The target was a DUF3833 domain-containing protein from Sphingomonadaceae.

Target sequence: MTLPALRHLPVMPILALALAGCVATPRIGPVAAAPAFVPNDFFSGRSEGTASLKVIFRSAVPVRVESLGSINADGALVLDQTVFEGDKPPRQRHWLIRRTGPNRYAGTLSDATSPVIGEVTGNRLHLGFGMKGGMHAQQWLTLAPDGQSAHNIMVVRKFGLTLAVLDETIRKIDPAG

Starting minibinder, 63 residues: SERERFLRELRELVERLKRKFPDPEEFLEMVREFVRVHQEEFGIDFSGYRDDLERFIREVLRR

Computed backbone of the complex, before any changes:
Amino acid sequence: MTLPALRHLPVMPILALALAGCVATPRIGPVAAAPAFVPNDFFSGRSEGTASLKVIFRSAVPVRVESLGSINADGALVLDQTVFEGDKPPRQRHWLIRRTGPNRYAGTLSDATSPVIGEVTGNRLHLGFGMKGGMHAQQWLTLAPDGQSAHNIMVVRKFGLTLAVLDETIRKIDPAG
Amino acid sequence: SERERFLRELRELVERLKRKFPDPEEFLEMVREFVRVHQEEFGIDFSGYRDDLERFIREVLRR
Repeated sequence: MTLPALRHLPVMPILALALAGCVATPRIGPVAAAPAFVPNDFFSGRSEGTASLKVIFRSAVPVRVESLGSINADGALVLDQTVFEGDKPPRQRHWLIRRTGPNRYAGTLSDATSPVIGEVTGNRLHLGFGMKGGMHAQQWLTLAPDGQSAHNIMVVRKFGLTLAVLDETIRKIDPAG
Repeated sequence: SERERFLRELRELVERLKRKFPDPEEFLEMVREFVRVHQEEFGIDFSGYRDDLERFIREVLRR
């Protein structure tokens, strides 16, 4: 059935959609053993993300994220973000992330519908959380060799289909100049 | 063009939903759910594409 249905379409195979959805999902390269991604170290202080966001049916738009992180009395990372997506009004996001094991993290995000679950493997932090509308987000943040920037790929899926992809570079801003 | 991209992506989505949900009632429910979520969470406007959506749905259900 599937193959005959595709033959009724003029040029079905030229749509370069990713395996898991209608928006192409970037390949995430191999992880390196070092430098180890330590969320509390990387996100403490100010950082800025610059990104491209592709949502199905829309052209990609630029995104900028201003972040301020601190460590609370319990040792958890508190991260406040202001997100500038295209021409939309700025929006706020608030993360609380705590270490729950050697390479494991858990926490909350103000617009998530489930707990945030995180895992570190070498220079990469992987995060997962639910979103409104029955969607699920995953992020892979890969720390650069000098520890001062990270490449973040976020994908949003529903029904196993990729509906949005964010491709972001996050840079630490002047915590020590 | 933007319209051509929208239609290409819409057709692909309908086809992928039918493959994932072969039962016609489940498929149609998932199409409605997808449209609702994209309108509500991403602000996607489907109003100019309703006839095309219906055509793509009929094409996959005919098979």

All structures and changes in binding described here were computed predictions, not laboratory measurements.

## Variant 1: F6R and E9M

The predicted outcome of F6R with E9M, both in the binder's first helix, was a large loss of binding. F6 had rested against target F57, which the arginine only grazed. E9 had formed a salt bridge with target K54 and a hydrogen bond to the F57 backbone; methionine could make neither, though it touched target C22 and F57. The binder also shifted. Either mutation could have been responsible, and the starting design remained the incumbent.

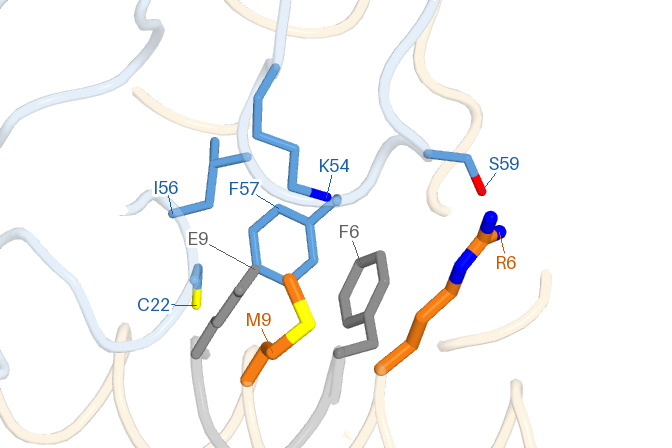
F6R and E9M near target K54, F57 and S59, with old side chains in gray, new ones in orange and target residues in blue. The close-ups each come from a single predicted structure, whose polar contacts are dashed; the description keeps to bonds found in a majority of the models.

## Variant 2: I44K

With I44K introduced in the loop after helix 2, predicted affinity fell sharply. The isoleucine had lain against target F57 and R58, whereas the mutant could not be placed reliably on the target. A positive charge was plausibly unwelcome between an aromatic ring and an arginine.

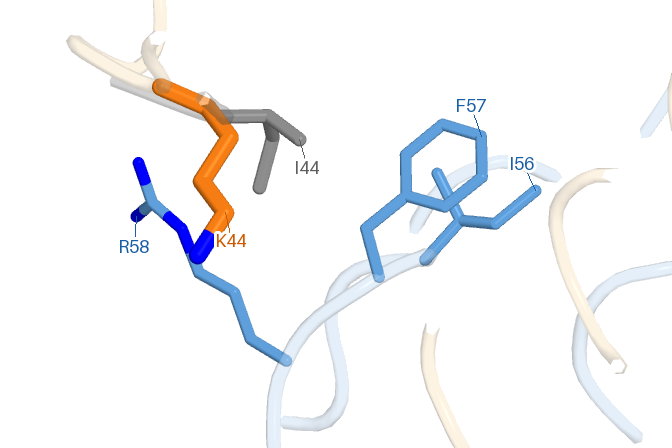
I44K beside target I56, F57 and R58.

## Variant 3: V37Q

In the modelled complex, the helix 2 variant V37Q bound far less favorably than the incumbent. Valine had fitted against target G133, M135 and K158. Glutamine exchanged that packing for a hydrogen bond to K158, while binder E33 lost its salt bridge to the same lysine. The new polar contact was apparently poor compensation.

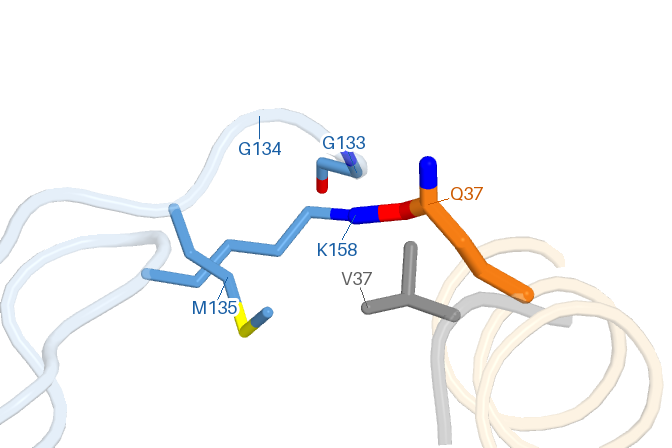
V37Q with target G133, M135 and K158.

## Variant 4: L13F and F42L

L13F in helix 1 and F42L in helix 2 were together predicted to make a much looser binder. F13 kept the leucine's contact with target F57 and added I56. L42 retained target M135 and the backbone hydrogen bond to R58, but no longer reached V55. Lost packing at 42 or extra bulk at 13 could have explained the result.

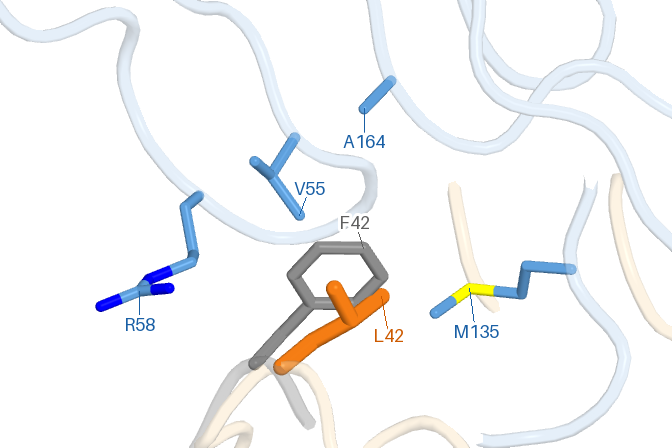
F42L among target V55, R58 and M135.

## Variant 5: F21I and F46S

The computed result of the loop mutations F21I and F46S was a severe loss of binding. Binder F21 had contacted target F159, and binder F46 had contacted target F57. No trustworthy arrangement of the complex emerged. Removing both rings probably stripped away hydrophobic packing, though their contributions could not be separated.

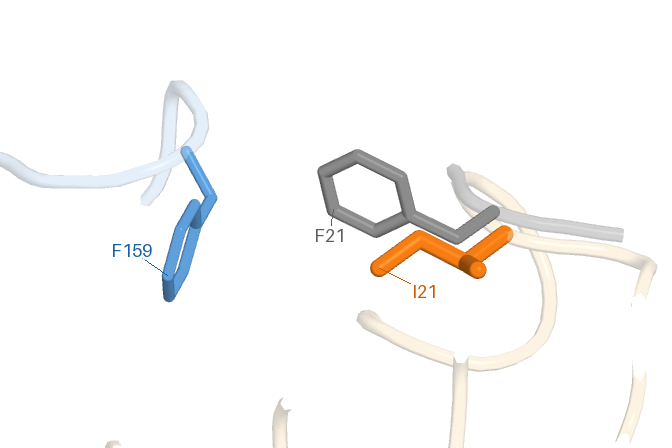
F21I next to target F159.

## Variant 6: F42D

With F42D in helix 2, modelled affinity dropped steeply. The backbone hydrogen bond to target R58 survived, but the ring's contacts with target V55 and M135 disappeared, and binder V37 also let go of M135. A new salt bridge from binder E41 to target K132 did not rescue the variant. As with leucine here, the backbone bond persisted while V55 was lost, suggesting that the ring itself mattered.

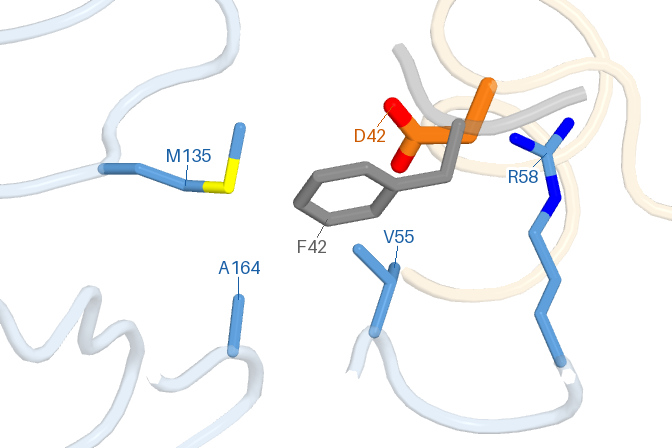
F42D with target V55, R58 and M135.

## Variant 7: R5Q and R16G

In the predicted complex, the variant carrying R5Q and R16G in helix 1 bound more favorably and became the incumbent. R5 had hydrogen-bonded to target S59 but sat near the like charge of target K54, which the neutral Q5 only brushed. R16 had leaned on target L161, a contact that glycine all but gave up.

The binder shifted, bringing its E12 against target C22 and breaking the bridge between its E33 and target K158. Relief of charge repulsion or removal of a bulky side chain might have helped; this variant alone could not say which.

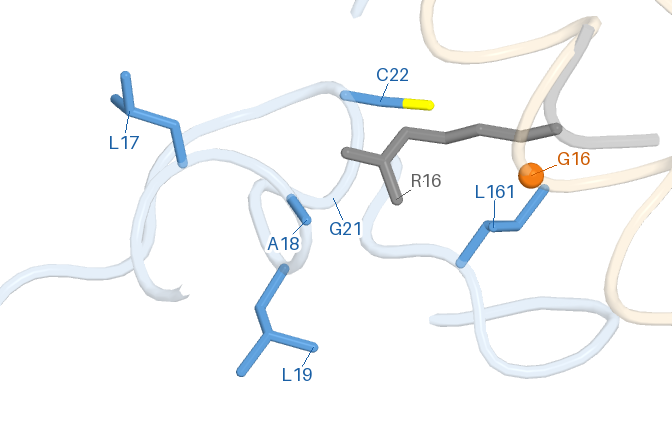
R16G near target G21, C22 and L161.

## Variant 8: F6Y

F6Y in helix 1 was predicted to loosen binding greatly relative to the new incumbent. Tyrosine lay against target F57 as phenylalanine had, so the contacts did not explain the loss. One possibility is that the added hydroxyl was costly to accommodate in nonpolar surroundings.

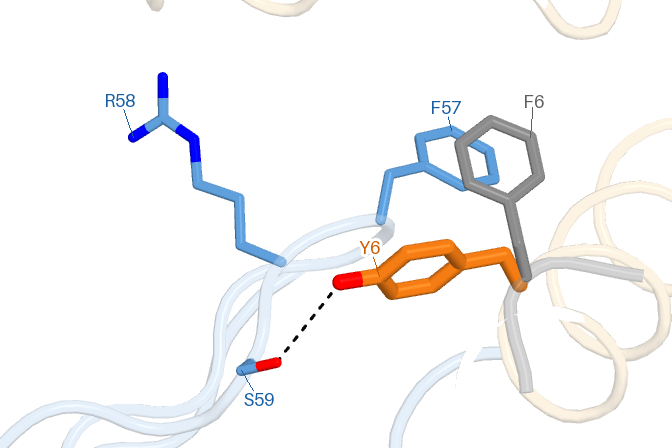
F6Y beside target F57, R58 and S59.

## Variant 9: G43L and F46W

The predicted outcome of G43L with F46W, in the loop after helix 2, was a large loss of binding. Position 43 only skimmed target R58 before and after, and W46 still met target F57. The binder moved, and its E41 gained a salt bridge to target K132. These contacts offered no clear cause, though the indole may have been too large, or the loop may have needed glycine's backbone freedom.

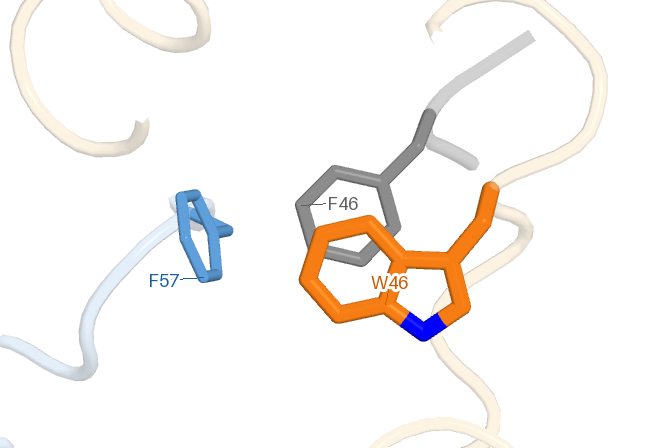
F46W with target F57.

## Variant 10: E2Q and F46L

With E2Q in helix 1 and F46L in the loop, computed affinity fell a long way. Q2 formed a hydrogen bond to target S59, which the glutamate had hardly reached. L46 stayed on target F57, and binder F6 picked up target R58. Nothing there accounted for the drop. Every replacement of F46 fared badly, hinting at a preference for phenylalanine, but each came with another mutation.

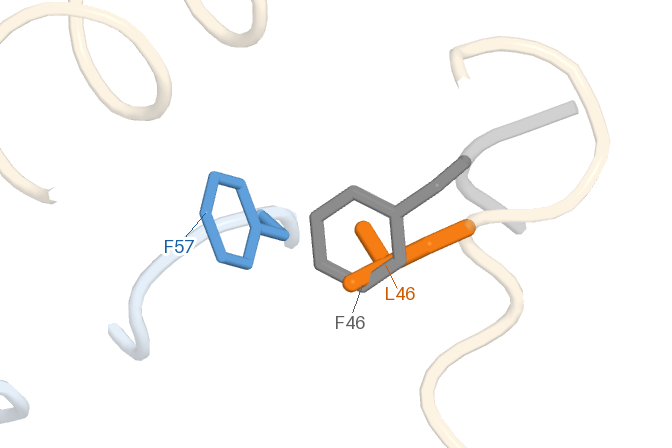
F46L next to target F57.

## Variant 11: L13W

In the modelled complex, the helix 1 variant L13W bound less favorably than the incumbent. Tryptophan reached target I56 as well as F57, but the binder shifted. Its E33 regained the bridge to target K158, while its L17 and K20 came away from target F159. The bulky indole seemed to gain local contact at the expense of packing farther along the helix.

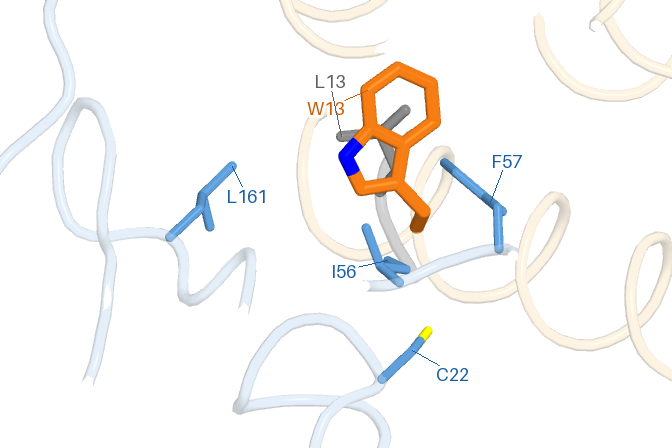
L13W among target C22, I56, F57 and L161.

## Variant 12: F34M

F34M in helix 2 was predicted to make a tighter binder, and it was carried forward with R5Q and R16G. In the incumbent, F34 had touched only target L163; methionine reached K158 and F159 too. The binder resettled, and its E33 recovered the salt bridge to target K158 and contact with F159. Some contacts went, including the backbone hydrogen bond from binder F42 to target R58. A flexible hydrophobic chain probably fitted this patch better than a rigid ring.

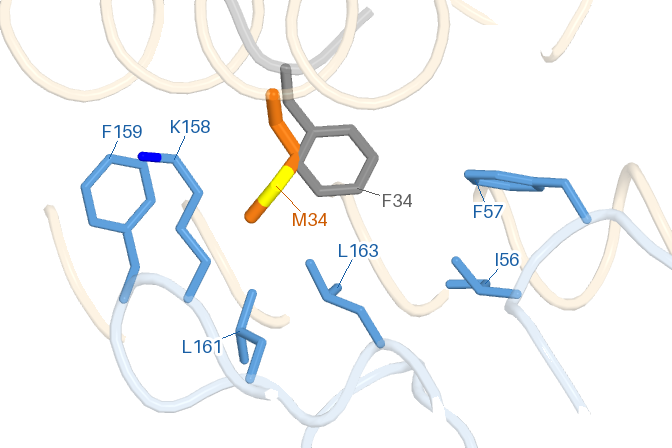
F34M with target K158, F159 and L163.

## Variant 13: Q5R

The computed outcome of Q5R, a reversion in helix 1, was no real change in binding, so Q5 stayed. The glutamine had no persistent target contact by now. Arginine restored both the hydrogen bond to target S59 and the proximity to positively charged K54, effects that may have cancelled. This pointed toward R16G as the source of the gain in variant 7, although F34M had since altered the background.

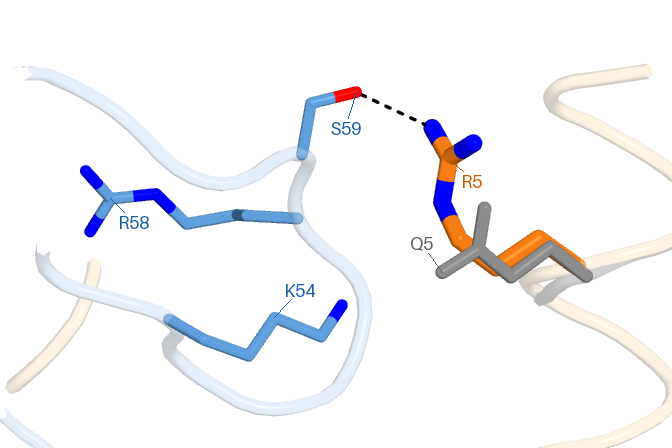
Q5R near target K54, R58 and S59.

## Variant 14: E12Q

With E12Q introduced in helix 1, predicted affinity held steady, and the incumbent was retained. Glutamate and glutamine each made only glancing contact with target C22, so the charge at this peripheral position seemed to matter little.

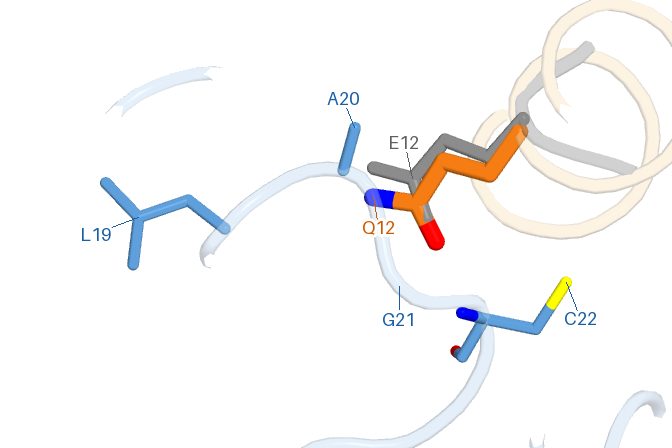
E12Q beside target A20, G21 and C22.

## Variant 15: L13Y

In the computed complex, the L13Y variant bound about as favorably as the incumbent and was not adopted. Where leucine had met only target F57, tyrosine extended from helix 1 to C22, I56, F159, L161 and L163 as well. Binder E41 and F42 also gained backbone hydrogen bonds, but binder E33 and M34 lost their hold on target K158. As with tryptophan, a larger residue here appeared to trade contacts in one place for those in another.

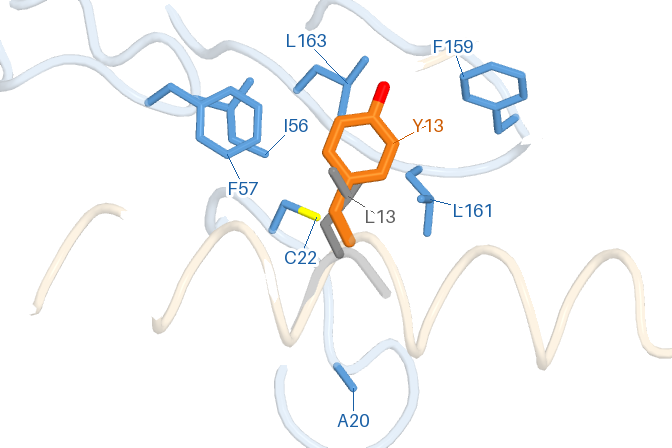
L13Y among target C22, I56, F57, F159, L161 and L163.

## Variant 16: L13H and H38R

L13H in helix 1 with H38R in helix 2 was predicted to give a far looser binder. L13 had contacted target F57, and H38 had sat against target I56, F57 and L163. The mutant had no dependable binding geometry to inspect. A polar ring and a positive charge probably suited this hydrophobic surface poorly, but neither could be blamed individually.

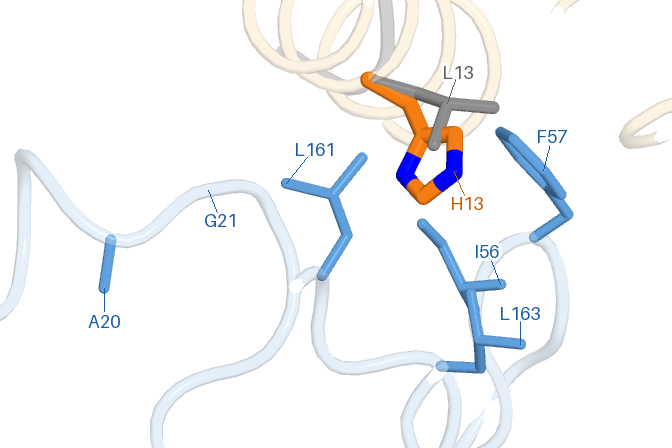
L13H with target I56, F57, L161 and L163.

## Variant 17: H38L

The predicted outcome of H38L in helix 2 was a gain in binding, and the mutation joined the incumbent. Leucine kept the histidine's contacts with target I56 and F57 while giving up L163. Binder L13 now reached target I56, and binder F42 recovered its backbone hydrogen bond to target R58. Leucine likely helped because it is cheaper to bury against nonpolar side chains than a polar imidazole.

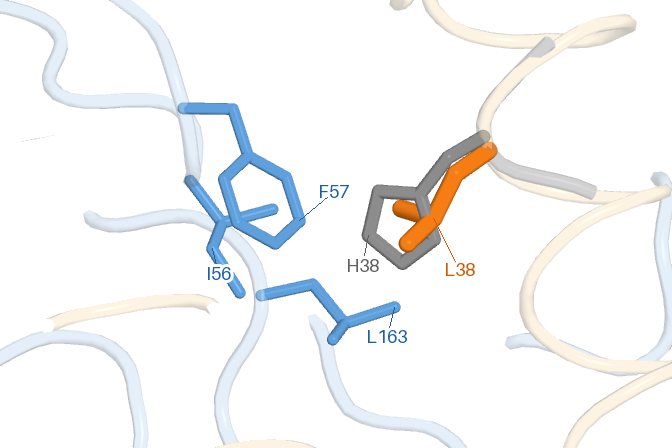
H38L beside target I56, F57 and L163.

## Variant 18: E33D

With E33D in helix 2, modelled affinity was essentially unchanged, and E33 was kept. The shorter aspartate preserved the salt bridge to target K158 but lost the glutamate's packing against K158 and F159. The charge therefore seemed more useful here than the length of the side chain.

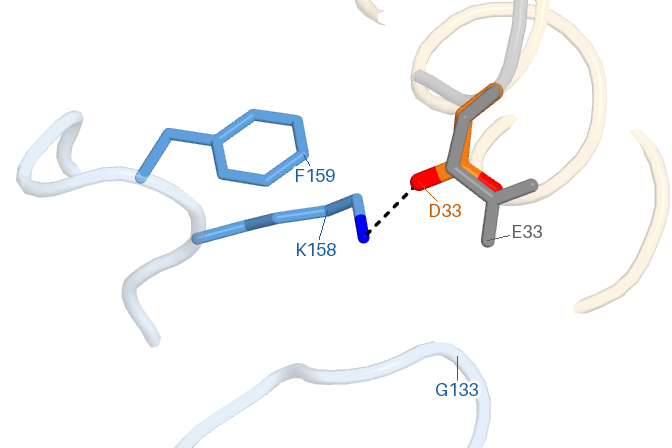
E33D near target G133, K158 and F159.

## The final design and what the predictions favored

The best design overall carried R5Q, R16G, F34M and H38L. It was predicted to bind far better than the starting design, with a confidently modelled interface.

Final sequence: SEREQFLRELRELVEGLKRKFPDPEEFLEMVREMVRVLQEEFGIDFSGYRDDLERFIREVLRR

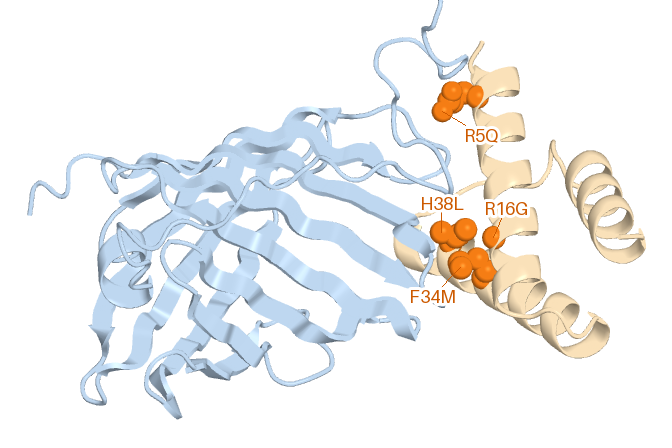
The whole final complex, with the target in pale blue, the binder in pale orange and the side chains that differ from the start as orange spheres.

Above all, the predictions favored a hydrophobic enclosure for target F57 and neighboring I56, built from binder F6, L10, L13, L38, I44 and F46. Leucine was preferred to histidine at 38, and larger aromatics brought no advantage at 13. On the target's F159, L161 and L163 patch, the binder used L17, F21, M30 and M34, with flexible methionine preferred to phenylalanine at 34. Compact V37 and aromatic F42 on the binder covered target M135.

Around this core, the favored design paired binder E9 with target K54 and binder E33 with target K158, and either acid served at 33. Binder positions 5 and 12 tolerated the polar swaps tried, while glycine at 16 was plausibly helpful but never tested alone. The predictions argued against putting charged or polar groups at binder positions 6, 37, 42 and 44, even a single hydroxyl at 6, and less conclusively against replacing F46. Added contacts alone were no guide to predicted affinity, particularly when they displaced existing ones.